User: The target is a YtkA-like domain-containing protein from Cellulophaga phage phiST, and the binder is a nanobody. Every structure and every binding effect discussed here is computed, not measured in a lab. Residues are numbered sequentially along each chain.
Target sequence: MRKLILILSFLFISVGFDEVQDIQFVTATIYHAEEDQCNQDPSTTAFMYEIDMNDPYSDRIIAVSRDLLQAFPNESRVKIEGTRYDGIYTVRDKMNGRWTNKIDILINSDMAQGKWYKVKITRID
Starting nanobody sequence: QVQLVESGGGLVQAGGSLRLSCAASGSISNIIFMGWYRQAPGKQRELVAAISGDGRTIYADSVKGRFTISRDNAKNTVYLQMNSLKPGDTAVYYCNLYTDTGDGNVRYWGQGTQVTVSS

The two are predicted to dock like this:
Amino acid sequence: MRKLILILSFLFISVGFDEVQDIQFVTATIYHAEEDQCNQDPSTTAFMYEIDMNDPYSDRIIAVSRDLLQAFPNESRVKIEGTRYDGIYTVRDKMNGRWTNKIDILINSDMAQGKWYKVKITRID
Amino acid sequence: QVQLVESGGGLVQAGGSLRLSCAASGSISNIIFMGWYRQAPGKQRELVAAISGDGRTIYADSVKGRFTISRDNAKNTVYLQMNSLKPGDTAVYYCNLYTDTGDGNVRYWGQGTQVTVSS
Repeated sequence: MRKLILILSFLFISVGFDEVQDIQFVTATIYHAEEDQCNQDPSTTAFMYEIDMNDPYSDRIIAVSRDLLQAFPNESRVKIEGTRYDGIYTVRDKMNGRWTNKIDILINSDMAQGKWYKVKITRID
Repeated sequence: QVQLVESGGGLVQAGGSLRLSCAASGSISNIIFMGWYRQAPGKQRELVAAISGDGRTIYADSVKGRFTISRDNAKNTVYLQMNSLKPGDTAVYYCNLYTDTGDGNVRYWGQGTQVTVSS
């Protein structure tokens, strides 16, 4: 307990960001390109990437919550372990500001739904 | 509420130019991007150009080198300079604003402005 607190204090002060931010455990869900109920054109992600609307899953896109963007910025490559959809993905999208410690996997509308806890994500680029 | 008002459309000869403007008014949250989409009769709406809150730009391949998107942050206004216009650019052009309200991401659309390019 006390050693963890000291380590966390040094992480706030030290420049060792790269060592701590390679691996995180997050909540993962899925989303669809067609679920933007406010408007009729969900093809353009928050980072202005154009989704292949014929096969959105083929792009291997995830959205990340804003707290994860420092470790997993736009265009970073991320390995996901602990879901039905494990594999290598690219960050191309950003979740709205209410979410923390979460990723969303872009899948096709006919693919299985899911939500997973304590999912391991690793930056591999 | 947010309102988007487009202007600058019209009829122009092939090879000519037009400049579209879109003014956003109301309570505008964190801007993800502003942009222009177009829709020709019988076709799907397509992205033409977008500019992010931090100034990055993207363009459809069909307009690269001919169209330029820009933004005046003080006026919450986005512009589309359209040069070397072709008959295939004929469409209704829609302004789009994508925002992060904290409760959800929200897209707003203008009413559209007609651009007609005669050969």
The first mutant carries one change, S52L in CDR2. What does it do?

Reply: S52L is predicted to diminish binding strongly, so the starting nanobody remains the best design so far. In that design, the small, polar side chain of S52 rests against the target's M48. With leucine there, the modelling gives no trustworthy placement of the binder, so the new contacts can't be read. L52 is oily, as M48 is, so polarity is unlikely to be the problem. A likelier one is bulk: serine is small, and leucine may be too large for the space.

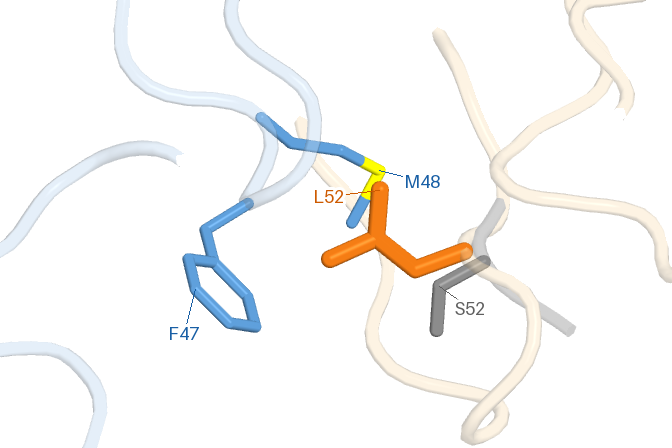
S52L in CDR2, with the old serine in gray, the new leucine in orange and the target's F47 and M48 in blue. Only one of the repeated predictions is pictured each time, with dashes for its possible hydrogen bonds; some don't hold up in repeat predictions, and the text doesn't count them.

User: Next is a mutant with three changes in CDR3: D100T, G102L and D103E. How does it compare with the best design so far?

Reply: A large predicted loss, and none of the three is kept. Before the changes, the binder's D100 does a lot of work: it forms a salt bridge with the target's R66, touches N96 and hydrogen-bonds to the backbone of G97. G102 only grazes N96 and R98, while D103 uses its own backbone to hydrogen-bond to R98. Afterwards, the predicted pose is too uncertain to show what replaces any of this. Threonine has no negative charge, so it can't pair with R66 as aspartate does. That probably hurts, but the three changes came together and their shares can't be separated.

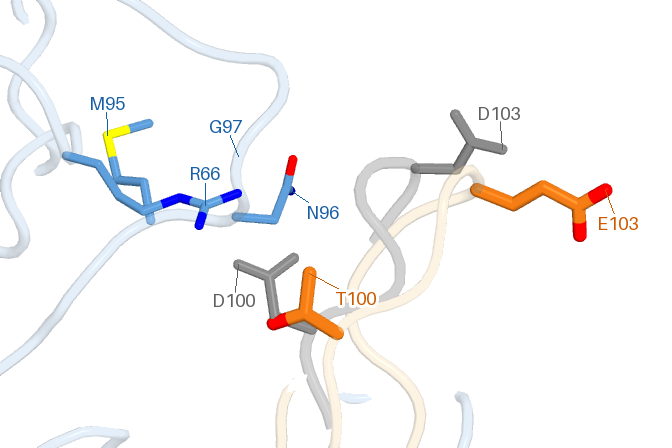
D100T and D103E in CDR3, laid onto the earlier pose beside the target's R66, M95, N96 and G97.

User: What about D103E by itself?

Reply: On its own, D103E is still expected to diminish binding, though less drastically than the triple mutant, and D103 stays. This time the pose is readable. Residue 103 keeps its backbone hydrogen bond to the target's R98, which makes sense because that bond doesn't depend on the side chain. What disappears is nearby: the binder's D100 no longer hydrogen-bonds to the backbone of G97. Glutamate has the same charge as aspartate but is longer, so the extra length may disturb the loop enough to cost D100 that bond.

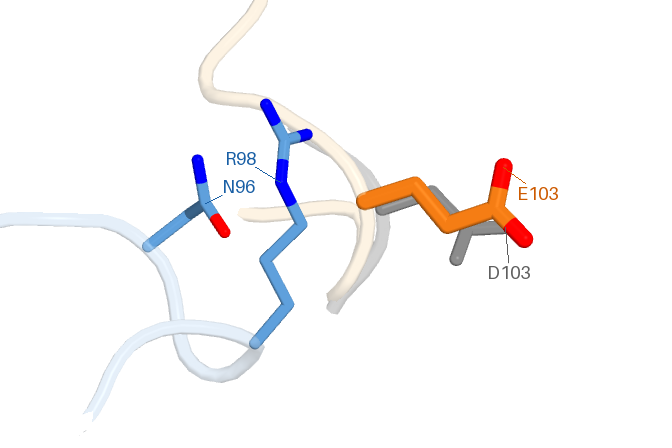
D103E in CDR3, near the target's N96 and R98.

User: The next mutant combines N30F and F33Q in CDR1 with N105Y in CDR3. Does it help or hurt?

Reply: It hurts, and the predicted drop is large, so the best design so far is unchanged. F33 is the main contact lost from CDR1: its aromatic ring sits against the target's T44 and M48. N30 makes only slight contact with R66, and N105 lies against N96. No reliable pose comes out for the mutant. Glutamine at 33 swaps an oily ring for a polar chain next to the oily M48, which is a plausible source of trouble. The changes at 30 and 105 could contribute too, and nothing here tells them apart.

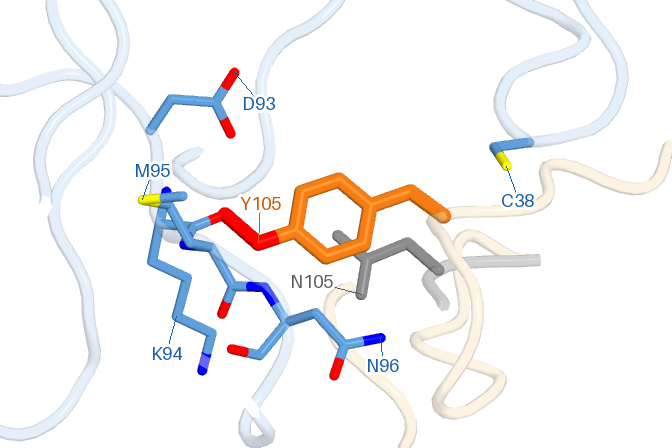
N105Y in CDR3, with the target's C38, D93, K94, M95 and N96.

User: And F33L in CDR1 together with S52N in CDR2?

Reply: This pair is predicted to weaken binding severely, and neither change is carried forward. Both positions touch the target's M48 in the best design so far, with F33 also reaching T44. Once they are altered, the model can't place the binder with confidence. Leucine is still oily but lacks phenylalanine's flat aromatic ring, so greasiness alone may not be enough at 33. Asparagine is polar like serine but larger, so position 52 may share the blame.

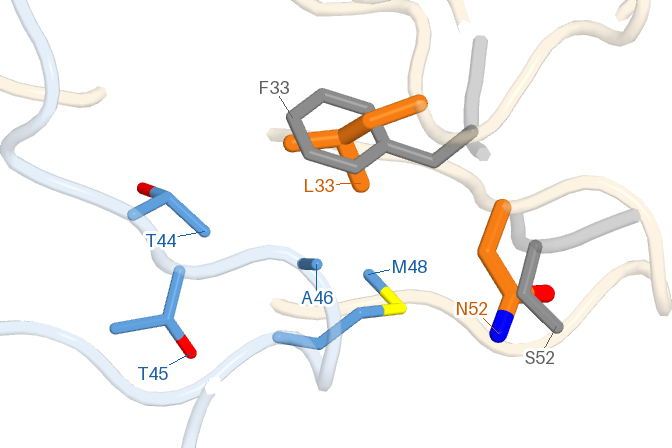
F33L and S52N, facing the target's T44, T45, A46 and M48.

User: Then there is F33W in CDR1 with A50M in CDR2. This one keeps an aromatic residue at 33.

Reply: Even so, binding is predicted to fall sharply, and the mutant is dropped. F33 starts out against T44 and M48 of the target, while the tiny A50 just brushes M48. The mutant's pose is unclear, so where W33 and M50 end up is unknown. Both new side chains are bigger than the old ones and both face the same methionine, so crowding is a reasonable guess. Which of the two matters more can't be said.

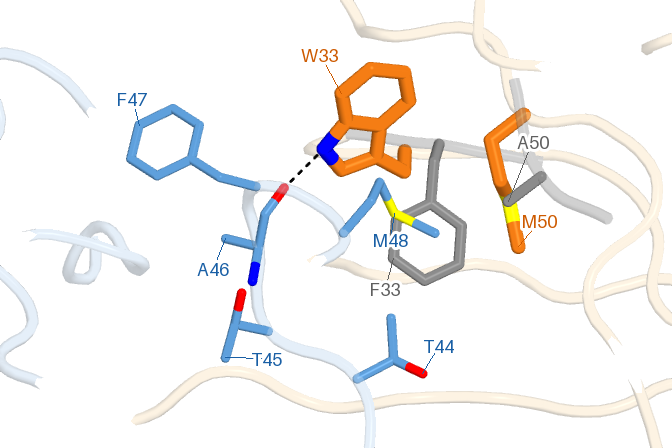
F33W and A50M, around the target's T44, T45, A46, F47 and M48.

User: What happens with I58W in CDR2 and G104P in CDR3?

Reply: The forecast is a steep decline in binding, and I58 and G104 both stay. I58 is an oily, medium-sized residue lying against the target's M48, and G104 lightly touches N96. No dependable arrangement is predicted for the mutant. Tryptophan is far bulkier than isoleucine and may not fit beside M48. Proline is also much stiffer than glycine, so a strained CDR3 is possible as well, and the pair leaves the cause open.

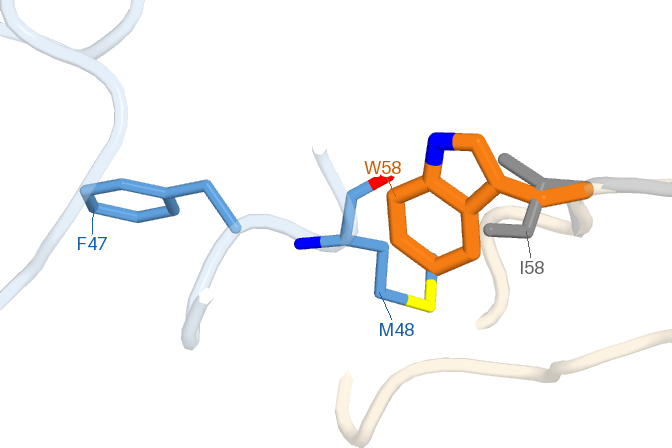
I58W in CDR2, laid onto the earlier pose beside the target's F47 and M48.

User: How about I32Q in CDR1 with I58F in CDR2?

Reply: Here too the computed binding is much poorer, and the best design so far holds its place. I32 lies against the target's A46, an oily side chain meeting a small oily one, and I58 does the same kind of job against M48. The model offers no clear pose once both are changed. Glutamine is polar and would be a weaker partner for A46, which may explain part of the loss. The larger ring of F58 may explain another part.

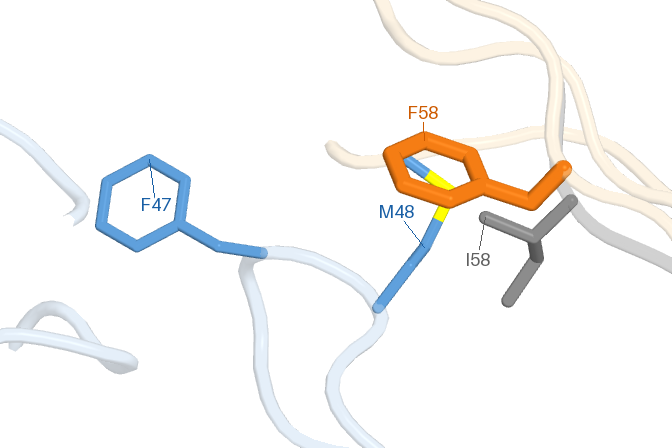
I58F in CDR2, close to the target's F47 and M48.

User: The next mutant has I32E in CDR1, plus D100V and R107H in CDR3.

Reply: Binding is predicted to diminish, clearly but not as badly as in the mutant just before it, and nothing is carried forward. Three different contacts are at stake. I32 touches the target's A46; D100 holds the salt bridge with R66 and the links to N96 and G97; R107 lies against N39 and hydrogen-bonds through its side chain to the backbone of T44. The new pose can't be trusted, so their fate isn't visible. Valine carries no charge, so the pairing with R66 can't survive in its old form, and that is a probable part of the cost.

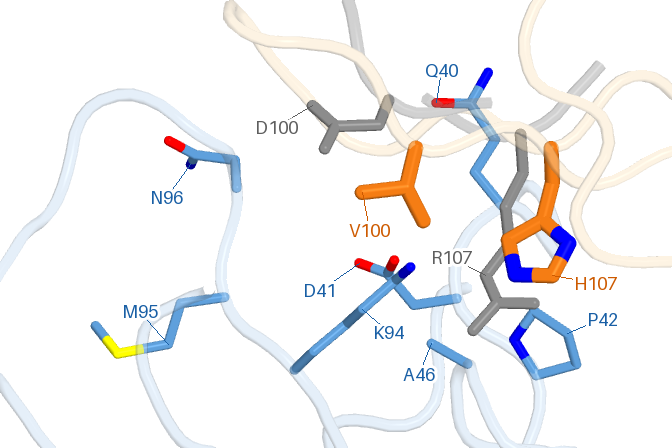
R107H and D100V in CDR3, with the target's Q40, D41, P42, A46, K94, M95 and N96.

User: Suppose the two CDR1 residues become I32F and F33I, which amounts to a swap.

Reply: The swap is predicted to cost a great deal of binding, and the original order is kept. I32 sits on the target's A46, while F33 sits on T44 and M48. The mutant has the same two side chains in exchanged places, yet no convincing pose results. Since the overall oiliness is the same, the likely issue is shape: the ring seems to be wanted at 33 and the smaller branched chain at 32.

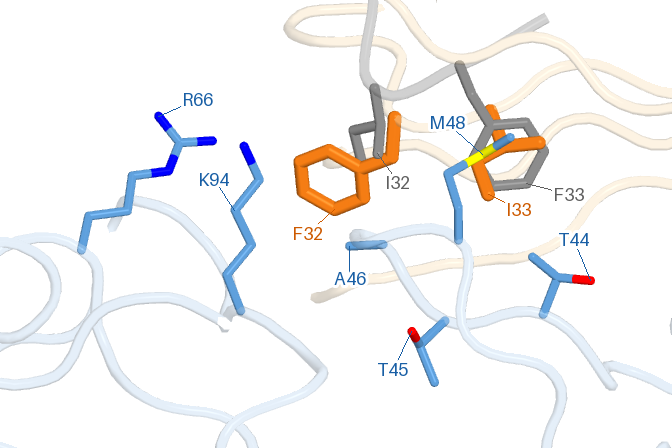
F33I and I32F in CDR1, among the target's T44, T45, A46, M48, R66 and K94.

User: Now I58V alone, in CDR2.

Reply: I58V is predicted to boost binding, and it becomes part of the best design so far. The contact itself looks the same: residue 58 lies against the target's M48 before and after. Valine is a slightly smaller version of isoleucine, still oily and branched, so it may simply fit a little more easily. The listed contacts don't show where the gain comes from.

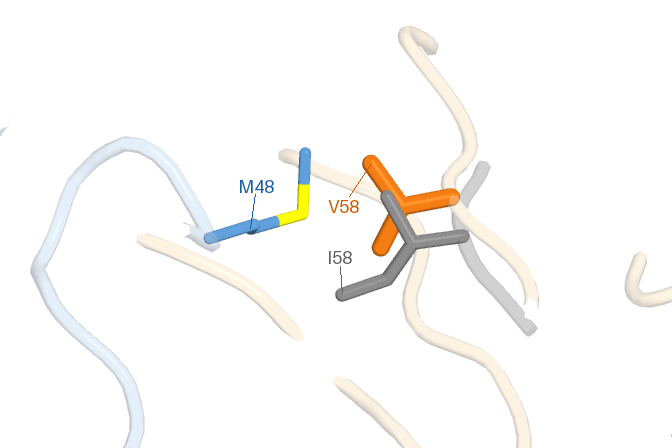
I58V in CDR2, beside the target's M48.

User: With V58 in place, what do S52Y in CDR2 and G102S in CDR3 do together?

Reply: Together they are predicted to undercut binding heavily, so S52 and G102 remain. S52 touches the target's M48, and G102 makes only light contact with N96 and R98. The mutant yields no pose worth reading. Tyrosine is much larger than serine, and its size beside M48 is the simplest suspect, though the change at 102 can't be cleared.

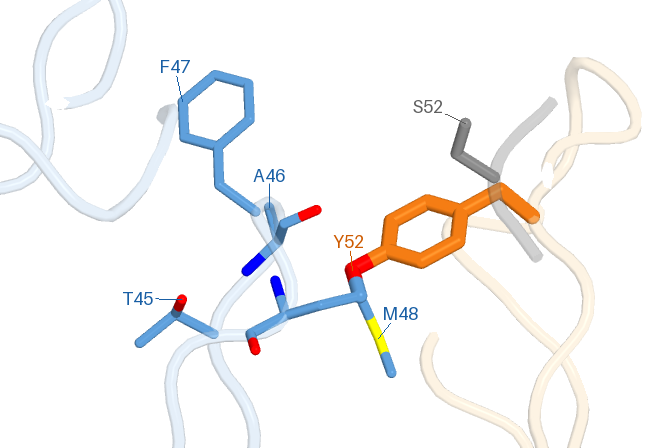
S52Y in CDR2, near the target's T45, A46, F47 and M48.

User: And G53P in CDR2, as a single change?

Reply: G53P alone brings a large predicted loss, and G53 stays for now. Neither the glycine nor the proline holds a lasting contact with the target, so the effect must be indirect. What goes missing is in CDR3, where the binder's D100 and N105 each lose a hydrogen bond to the target's N96. Proline is more rigid than glycine and may shift the binder slightly, but the contacts don't show how a change in CDR2 reaches that far.

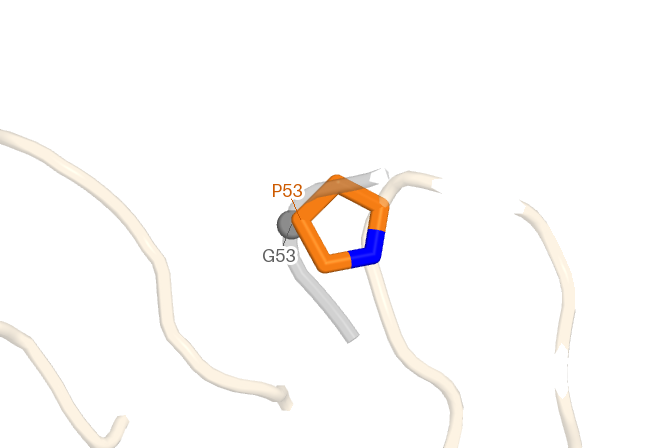
G53P in CDR2, with no target residue close enough to be drawn.

User: What about F33R in CDR1, A50K in CDR2 and R107H in CDR3?

Reply: Predicted binding drops steeply, and the mutant is set aside. In the best design so far, F33 lies against T44 and M48 of the target, and A50 also touches M48. R107 rests on Q40 and hydrogen-bonds through its side chain to the backbone of T44. After the changes there is no pose to rely on. Arginine and lysine would bring two positive charges to an oily patch around M48, a poor match that probably accounts for some of the loss. The part played by H107 remains unknown.

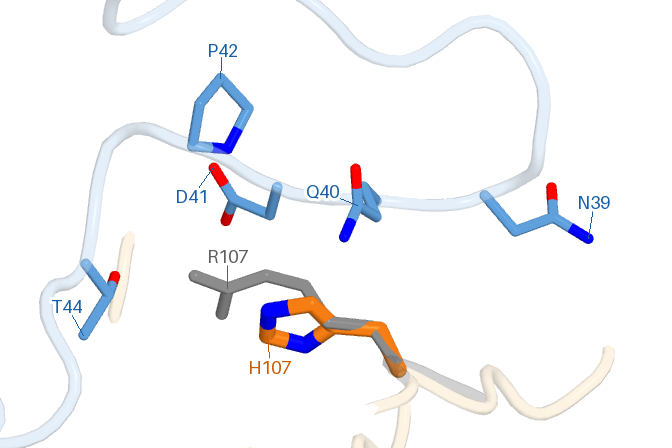
R107H in CDR3, laid onto the earlier pose near the target's N39, Q40, D41, P42 and T44.

User: Then A50V alone, a small step up in size in CDR2.

Reply: Small as it is, the step is predicted to diminish binding greatly, and alanine is kept. A50 sits directly against the target's M48. With valine the predicted complex loses its definition, so no replacement contact can be described. Both residues are oily, which leaves the added bulk as the natural explanation: there may be little spare room at this spot.

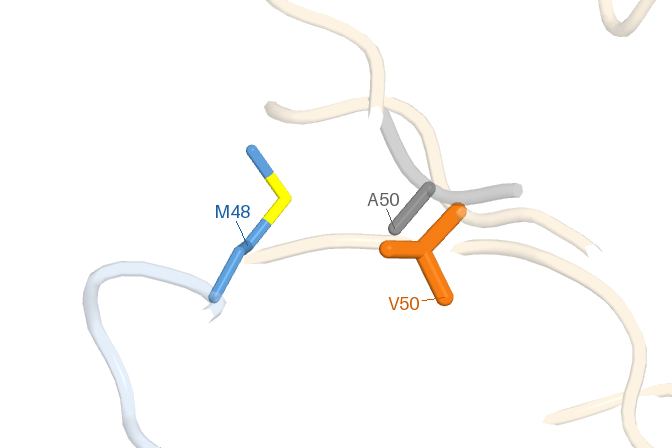
A50V in CDR2, facing the target's M48.

User: The next mutant takes position 58 back with V58I in CDR2 and adds G104E in CDR3.

Reply: This pair is predicted to improve binding, so I58 and E104 both go into the best design so far. I58 lies on the target's M48 just as V58 did. The visible news is at 104, where glycine only grazed N96 and R98: E104 now hydrogen-bonds to N96 and forms a salt bridge with R98. Nearby, D100 gains a salt bridge with K94 but gives up its hydrogen bonds to N96 and to the backbone of G97, and A50 loses its contact with M48. A negative side chain suits the positive R98, so G104E may well drive the gain, though it was not tested without V58I.

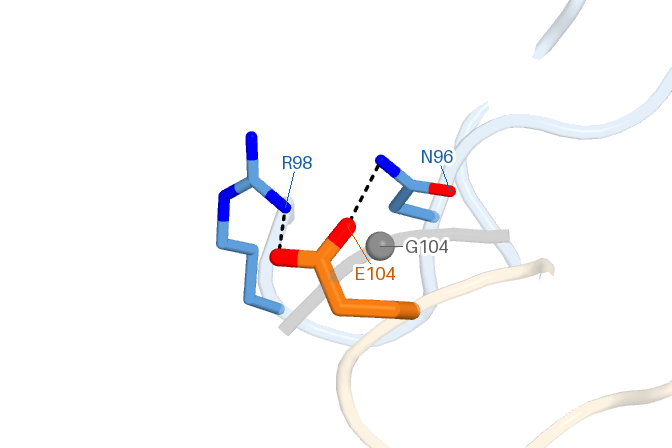
G104E in CDR3, with the target's N96 and R98.

User: On that design, what do G53P in CDR2 and T99I and R107Q in CDR3 do?

Reply: The three together are predicted to boost binding, and all are carried forward. Positions 53 and 99 have no steady contact with the target before or after. At 107, arginine's salt bridge with D41, its touch on P42 and its side-chain bond to the backbone of T44 all go. Q107 instead lies against Q40 and D41, bonds through its backbone to Q40 and through its side chain to the backbone of D41. Y37 and W109 move from P42 to D41; Y37 loses its hydrogen bond to T44, while W109 gains one to the backbone of N39. Glutamine is uncharged but can still hydrogen-bond, which may be why it works here. The trio doesn't reveal which change helps, and G53P was harmful alone in an earlier background.

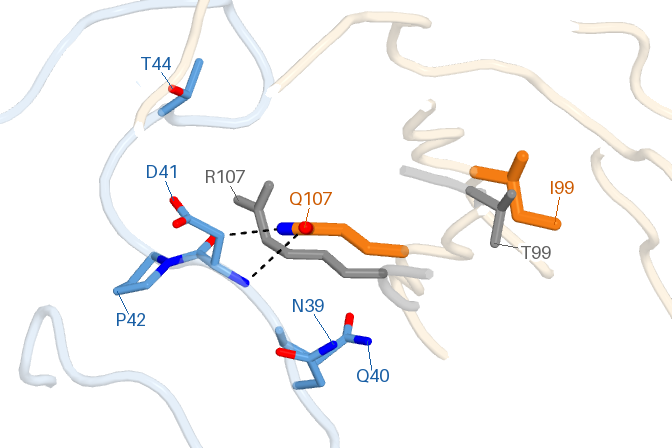
R107Q and T99I in CDR3, with the target's N39, Q40, D41, P42 and T44.

User: Which design is the best overall, and what does this target want from a binder?

Reply: The last mutant is the best overall, with predicted binding far stronger than the starting nanobody's. It differs from the start by G53P, T99I, G104E and R107Q.
Final nanobody sequence: QVQLVESGGGLVQAGGSLRLSCAASGSISNIIFMGWYRQAPGKQRELVAAISPDGRTIYADSVKGRFTISRDNAKNTVYLQMNSLKPGDTAVYYCNLYIDTGDENVQYWGQGTQVTVSS

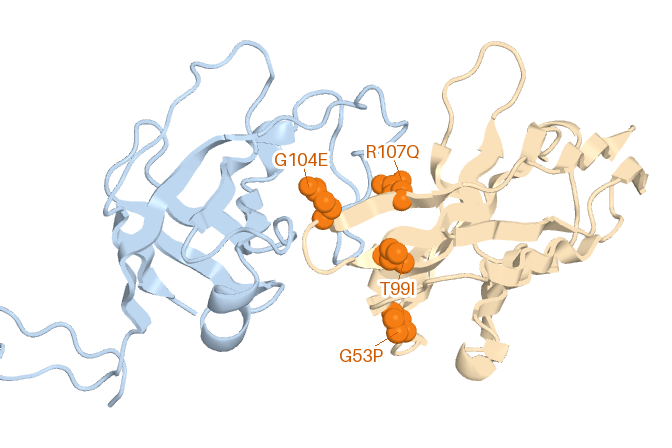
The whole final complex, with the target in pale blue, the binder in pale orange and the side chains that differ from the start as orange spheres.

The predictions favor a binder that meets two kinds of surface. The first is the oily patch around the target's A46 and M48. There they favor isoleucine at 32, phenylalanine at 33 and a medium-sized, branched oily residue at 58, where both isoleucine and valine work. Beside them, 50 and 52 do best small, as alanine and serine. A50V and S52L each fail alone, while the other losses at these five positions came in combinations, so their lessons are less certain.

The second surface is positively charged and polar: R66, K94, N96 and R98. It favors negative side chains in CDR3. D100 pairs with R66 and K94 in the final design, and E104 pairs with R98. Length matters too, since D103E alone does harm. N105 bonds to this stretch as well, and its one replacement, tyrosine, appears only in a losing combination.

At the edge, near Q40 and D41, glutamine at 107 belongs to a winning trio, whereas histidine appears only in losing sets. Proline at 53 depends on its surroundings, so it isn't a safe change in isolation. What the predictions advise against is extra bulk at 50 or 52, polar or charged residues at 32 or 33, and loss of the negative charge at 100.